The target is NrdH-redoxin from Rothia, a small thioredoxin-like redox protein.

Target sequence: MENRPQGTQADALKAIEDGSVVIYWRPGCPFCQALDEGLGEVGDRATWVNVWEDADASEFVKSVNDGNEVVPTVTTSEKSFVASSSKAPKIVALAIEKSGK

Starting binder, a 91-residue minibinder: SIEEEIEEAIEELLDAFELVYKYYKKQGDEEKYKKYKEIYDEIVEIIKNYDKLIAYKKVKKILRKYVDDDIMLTLRYAFKRALSPVLEEED

In silico complex, binder last:
């Protein structure tokens, strides 16, 4: 997670506008770690935003999760979703591939 | 059917719990490993012993007990979202 391309929430908003995928995460999160490992090289094509280090990112994540700071949250140009399931790496990898970014 | 949707949502929930307790096992955090493994086992026993609608309500009650645990918040929220379209949510 820490070795992925990091951005601020401002970077995330530009990435989403460009059709790129954004992954919101926090240190020590088992779901975030599983997503990171399952994405392999494809995960380097997303923008990763640490919600513990960016208050605007934390507020955005709450705004799409009914007031809850839930990670990992994945945002595309079309939607945001919680990527905590065992199927999330495949779903997110496909979204990254389809973005062409 | 509603019962199939509940079963699938509970299976996904159990997969997520397994991800969590395996993570803490690998980290050597025996306290957190035991915590999430015991919750996993409790849910397994519920689905063995109860009709799916009753199991759903019991599982929701378990997930609500852990108010200061952000991992449980994620699990509870994901479970809620999986079943929102087909079930009214209890307060």
């Amino acid at each position: 997670m820490e070795n992925r391309p990091q951005g601020t929430q401002a970077d995330a908003l530009k990435a989403i506008e460009d059709g790129s995928v954004v992954i919101y995460w926090r240190p020590g999160c088992p779901f975030c770690q599983a997503l990171d490992e399952g994405l392999g090289e494809v995960g380097d094509r997303a923008t990763w935003v640490n919600v513990w280090e960016d208050a605007d990112a934390s507020e955005f994540v709450k705004s799409v999760n009914d007031g809850n700071e839930v990670v990992p949250t994945v945002t595309t140009s079309e939607k945001s979703f919680v990527a905590s399931s065992s199927k999330a790496p495949k779903i997110v990898a496909l979204a990254i591939e389809k973005s062409g970014k | 059917s509603i019962e199939e949707e509940i079963e699938e949502a509970i299976e996904e929930l159990l997969d997520a719990f397994e991800l969590v307790y395996k993570y803490y096992k690998k980290q050597g955090d025996e306290e957190k490993y035991k915590k999430y493994k015991e919750i996993y086992d409790e849910i397994v026993e519920i689905i063995k012993n109860y009709d799916k609608l009753i199991a759903y309500k019991k599982v929701k009650k378990i997930l609500r007990k852990y108010v200061d645990d952000d991992i449980m918040l994620t699990l509870r929220y994901a479970f809620k979202r999986a079943l929102s379209p087909v079930l009214e949510e209890e307060d």

The site combines a hydrophobic patch (Pro30, Phe31, Ala34 and Val70) with polar stretches around Asn65 to Asn68 and Ser84 to Lys87. The binder meets it with helices 1 and 4. All structures and binding effects described here are computed predictions, not experimental findings.

## Mutant 1

With K80R and R81F, predicted affinity falls. On helix 4, the binder's Arg80 gains a salt bridge to target Asp66, but Phe81 makes no lasting contact where arginine grazed Val64 and Asp66. Binder Tyr77 also loses its packing against Asp66. The starting design remains the current lead.

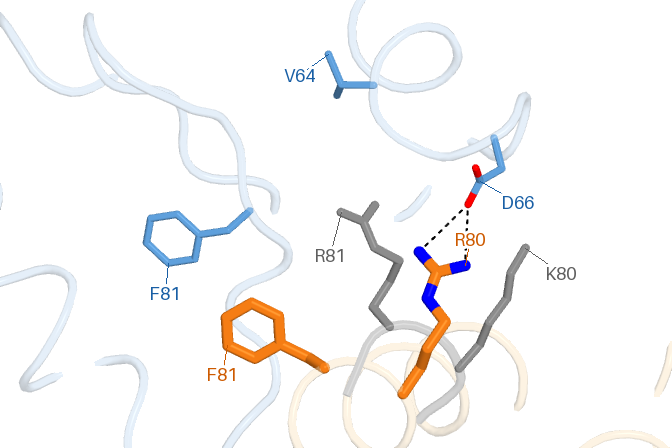
K80R and R81F near target Val64, Asp66 and Phe81, with old side chains gray, new ones orange and target residues blue. Throughout, dashed lines are the polar contacts of just the one model drawn; the description keeps to bonds found in a majority of the models.

## Mutant 2

With V20I and Y77L, the binder is predicted to hold the target less firmly. On helix 1, Ile20 keeps target Phe31 but loses Pro30. Leu77 retains only target Val70, giving up the tyrosine's packing on Asn65, Asp66 and Val82 and its hydrogen bond to Asp66. New hydrogen bonds from binder Arg81 apparently do not compensate.

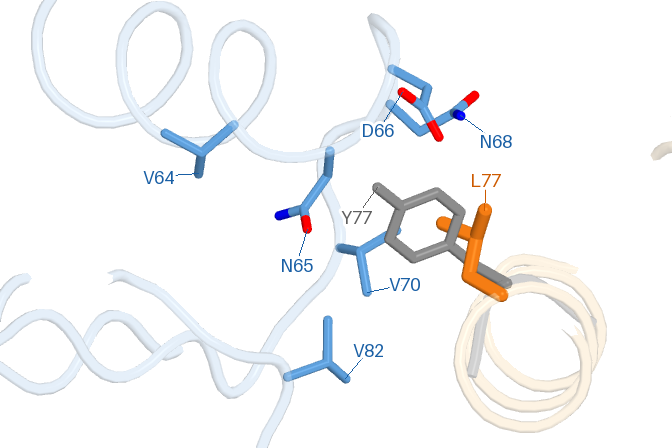
Y77L with target Asn65, Asp66, Val70 and Val82.

## Mutant 3

The Y24L, L73F mutant is expected to bind far more loosely. Leu24 loses the tyrosine's contact with target Pro30. Phe73 reaches the same target residues as leucine, Asn68 and Val70, while neighbouring binder Thr74 loses Val70. Either replacement could be responsible.

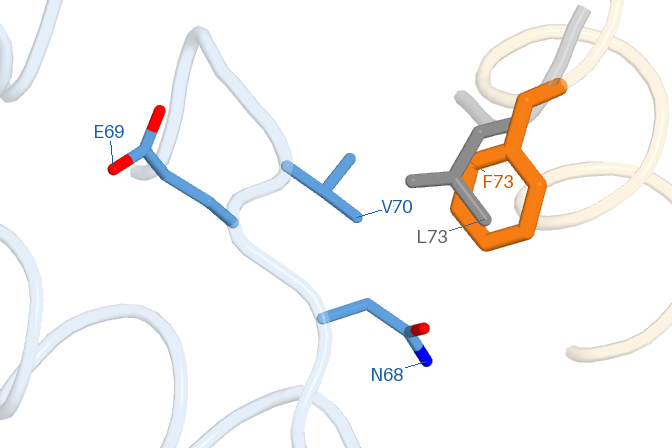
L73F with target Asn68, Glu69 and Val70.

## Mutant 4

With D15L, A16Q, V20E and Y24K, predicted affinity drops sharply. The complex cannot be modelled reliably, so the new contacts are unknown. Binder Val20 and Tyr24 had covered target Pro30, and Val20 also Phe31; charged side chains plausibly suit this nonpolar surface poorly.

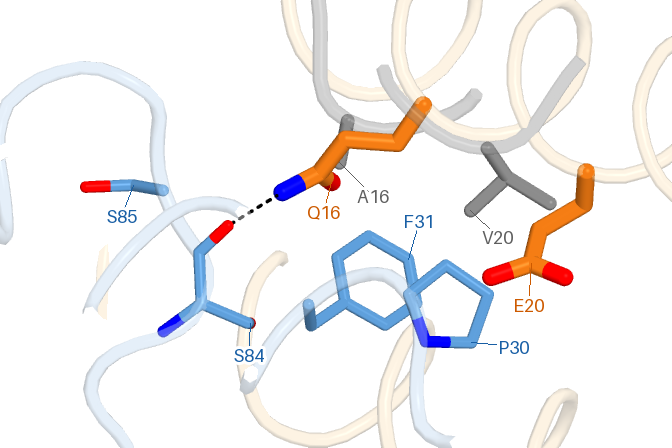
A16Q and V20E with target Pro30, Phe31, Ser84 and Ser85.

## Mutant 5

With D15H, A16K, D70Y and T74L, the modelled binder holds much less firmly. His15 packs against target Ser86 and Lys16 against Phe31 and Ser84, while Leu74 keeps the threonine's partners. Tyr70 gives up a salt bridge to target Arg26, and binder Leu19 loses Pro30 and Phe31. The added bulk may lift helix 1 off the patch.

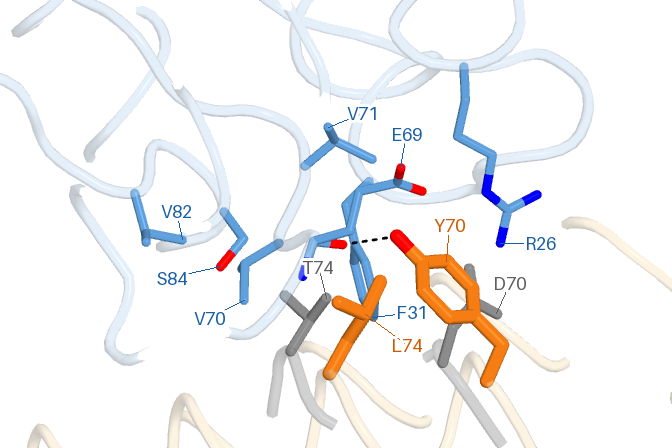
T74L and D70Y with target Arg26, Phe31, Glu69 and Val70.

## Mutant 6

The L73R, Y77V mutant is predicted to bind more tightly. Arg73 preserves the leucine's packing on target Asn68 and Val70. Val77 rests on those same residues, surrendering the tyrosine's hydrogen bond. Binder Arg81 now hydrogen-bonds to target Asn65 and the Val64 backbone.

Removing the ring may make room for Arg81, but those bonds also appear in mutant 2, so they cannot alone explain the gain. Both replacements are carried forward in the current lead.

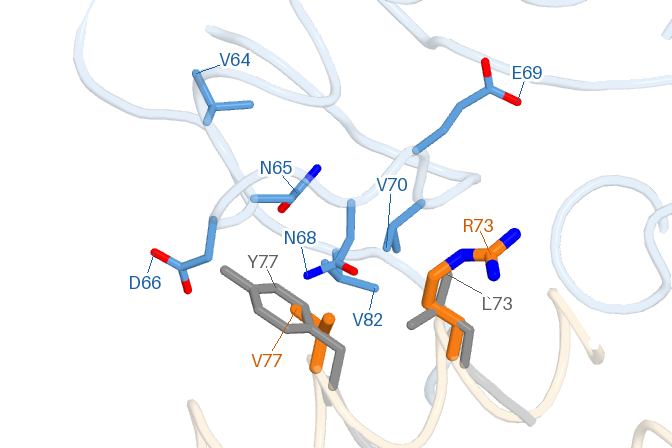
Y77V and L73R with target Val64, Asn65, Asn68 and Val70.

## Mutant 7

With Y23W and K32G, computed affinity falls. Trp23 keeps target Pro30 but trades Gln33 for Gly28, and binder Tyr24 loses Pro30. Position 32 lies outside the interface, although glycine could destabilize helix 2.

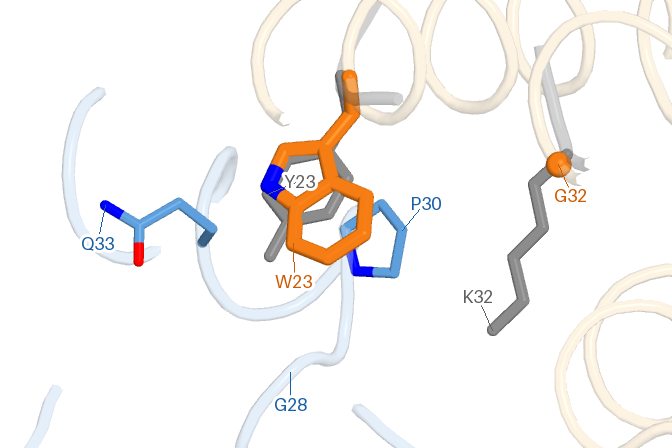
Y23W and K32G, with target Gly28, Pro30 and Gln33.

## Mutant 8

With E12D, A16S, L19I and V20A, the binder is expected to hold more firmly. Where glutamate only grazed the target, Asp12 packs on Ser85 and Lys87 and forms a salt bridge with the latter. Ser16 adds a hydrogen bond to the target's Ser84 backbone. Ile19 keeps Pro30, Phe31 and Ala34 and adds Ser86, while Ala20 retains only Phe31. Binder Asp15 now hydrogen-bonds to target Ser86.

Compact side chains probably let helix 1 settle closer, though no single replacement can be credited. All four join the current lead.

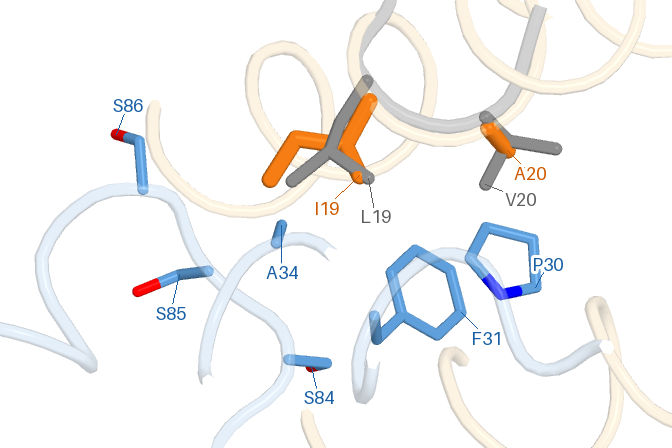
L19I and V20A with target Pro30, Phe31, Ala34 and Ser86.

## Mutant 9

The S16Y, A20L mutant binds far more loosely in the prediction. Tyr16 exchanges the backbone hydrogen bond for packing on target Phe31, Ser84 and Ser85, and Leu20 adds Pro30. However, binder Asp12 loses its packing on Ser85 and Lys87, and Ile19 loses Pro30. Large residues here seem to displace their neighbours.

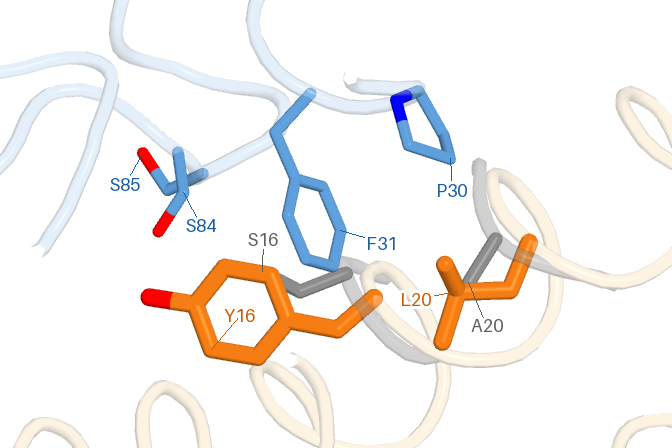
S16Y and A20L with target Pro30, Phe31, Ser84 and Ser85.

## Mutant 10

With S16L and D70W, predicted affinity falls steeply. Trp70 reaches target Arg26, Cys29 and Pro30, where the current lead's aspartate only brushes Arg26. Leu16 cannot make the serine's hydrogen bond, and binder Asp12 again loses its packing. This repetition suggests that position 16 has little room.

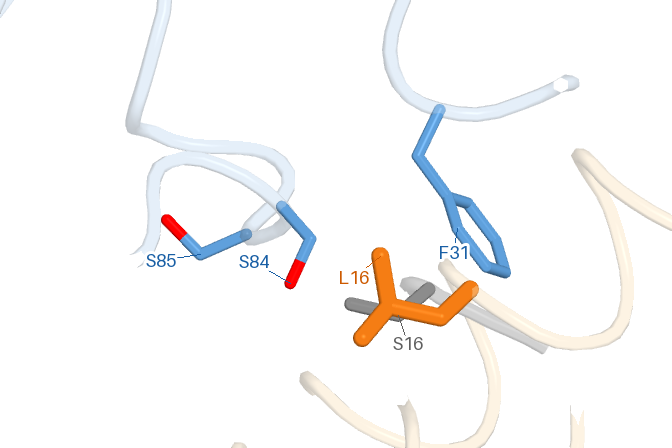
S16L with target Phe31, Ser84 and Ser85.

## Mutant 11

With K35F and K48R, the modelled binder holds about as firmly. Both positions lie on helix 2 and make no persistent target contact before or after, which probably explains their tolerance. The current lead is unchanged.

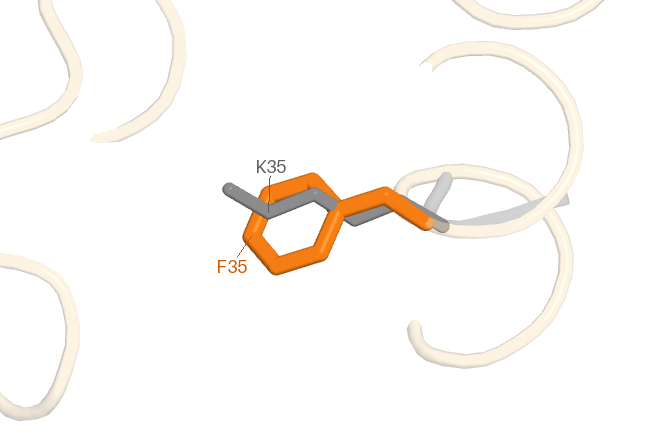
K35F, with no target residue near enough to draw.

## Mutant 12

The Y23H, Y24W, D70Y, V77A mutant is expected to bind much more loosely, and sits differently on the target. His23 leaves target Pro30 and Gln33 for Trp52, and Tyr70 moves to target Val70. Trp24 and Ala77 lose contact altogether. The original residues may help fix the binder's orientation.

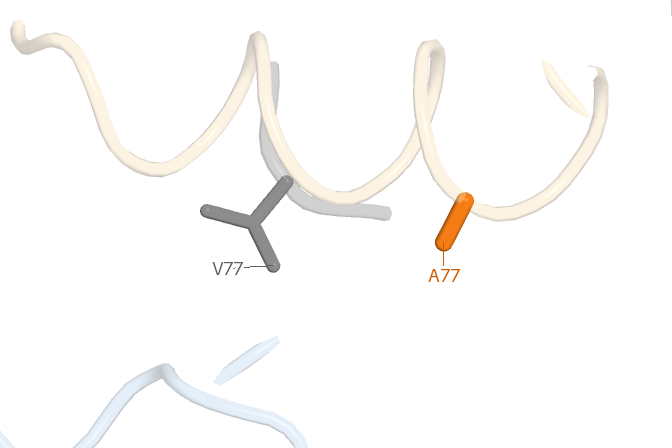
V77A, with the old binder laid onto the new pose and no target residue near enough to draw.

## Mutant 13

With D15N and R81P, computed affinity drops greatly. Asn15 still touches target Ser86 but loses the hydrogen bond. Pro81 loses the arginine's bonds to target Val64 and Asn65 and, lacking a backbone NH, may also distort helix 4.

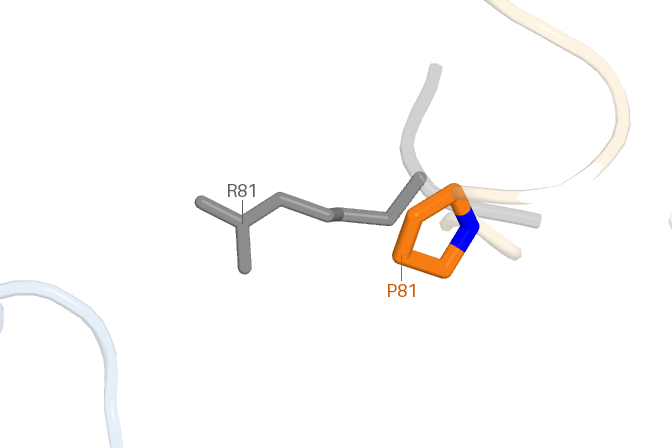
R81P, with the old binder laid onto the new pose and no target residue near enough to draw.

## Mutant 14

With E5K and R81Q, the binder is predicted to hold about as firmly. Position 5 stays clear of the target. Gln81 keeps a hydrogen bond to target Asn65 and swaps the Val64 backbone for that of Val82. Hydrogen bonding thus appears to matter more here than charge. Neither replacement is kept.

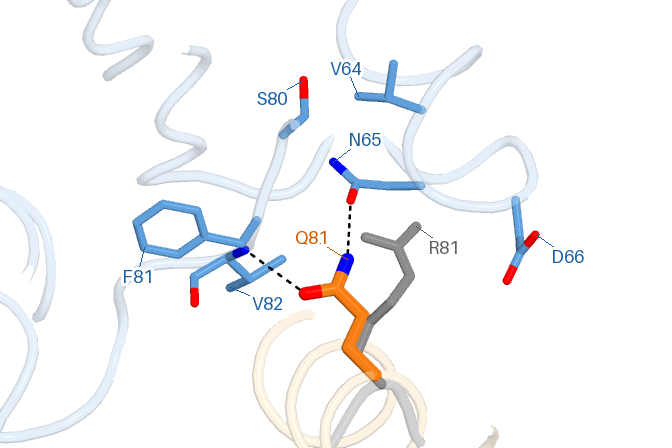
R81Q with target Val64, Asn65 and Val82.

## Mutant 15

The D15S, S16Q, A20Y, K80H mutant is predicted to bind far more loosely, and no dependable binding arrangement emerges. The replaced residues had hydrogen-bonded to target Ser86 and Ser84, packed on Phe31 and formed a salt bridge with Asp66. Crowding at binder positions 16 and 20 is one plausible cause.

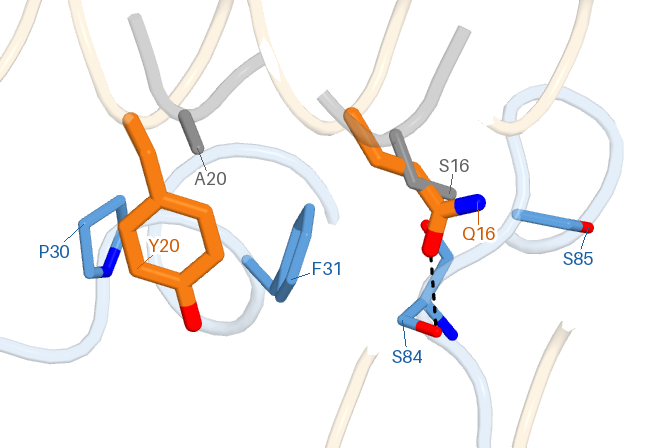
S16Q and A20Y with target Pro30, Phe31, Ser84 and Ser85.

## Mutant 16

With I19M and T74W, predicted affinity falls sharply. Met19 loses target Pro30 and Ala34. Trp74 gains target Val82 and a hydrogen bond to Ser84, but leaves Phe31. Binder Glu8 also loses a salt bridge to Lys87, and Asp12 its packing. The new contacts evidently come at the expense of the existing fit.

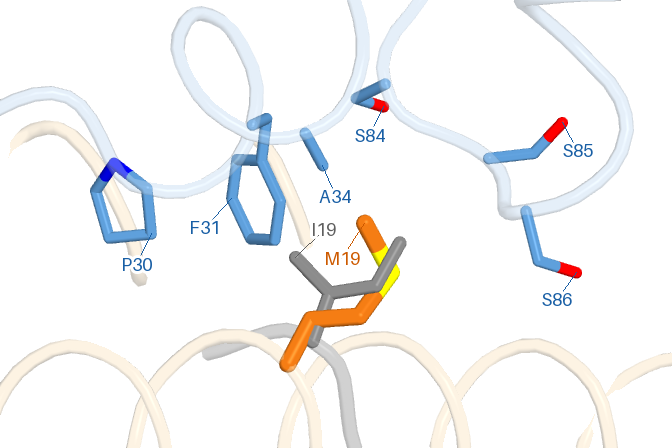
I19M with target Pro30, Phe31, Ala34 and Ser86.

## What the target wants

The best design is mutant 8, which carries E12D, A16S, L19I, V20A, L73R and Y77V. It is predicted to bind more tightly than the start, with a confidently modelled interface.

Final sequence: SIEEEIEEAIEDLLDSFEIAYKYYKKQGDEEKYKKYKEIYDEIVEIIKNYDKLIAYKKVKKILRKYVDDDIMRTLRVAFKRALSPVLEEED

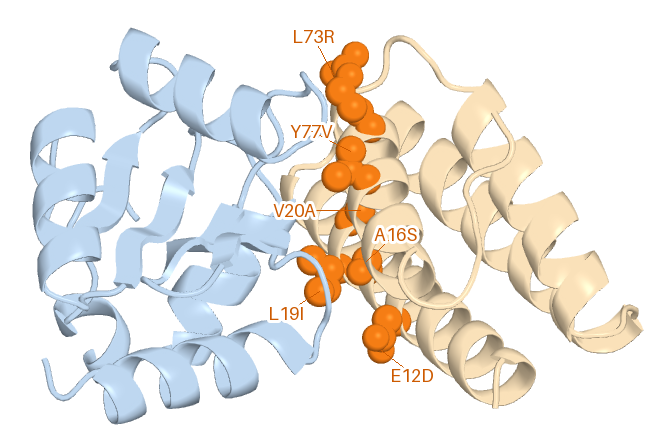
The final complex, with the target pale blue, the binder pale orange and side chains that differ from the start as orange spheres.

The predictions favor close nonpolar packing around target Pro30 and Phe31, supplied by binder Ile19, Ala20, Tyr23, Tyr24, Ile71, Thr74 and Leu75. Beside this patch, they favor a small hydrogen-bonding residue at binder position 16, aspartate at 15 for target Ser86, and acids at 8 and 12 for target Lys87.

On helix 4, the favored combination is Arg73 with compact Val77 against the target's Asn68 loop, Lys80 opposite target Asp66, and arginine or glutamine at 81 to bond with target Asn65.

The predictions argue against enlarging binder positions 16, 20 and 74, putting aromatic rings at 70, replacing the tyrosines at 23 and 24, or placing proline in helix 4. These replacements were all tested alongside others, so their individual effects remain inferences.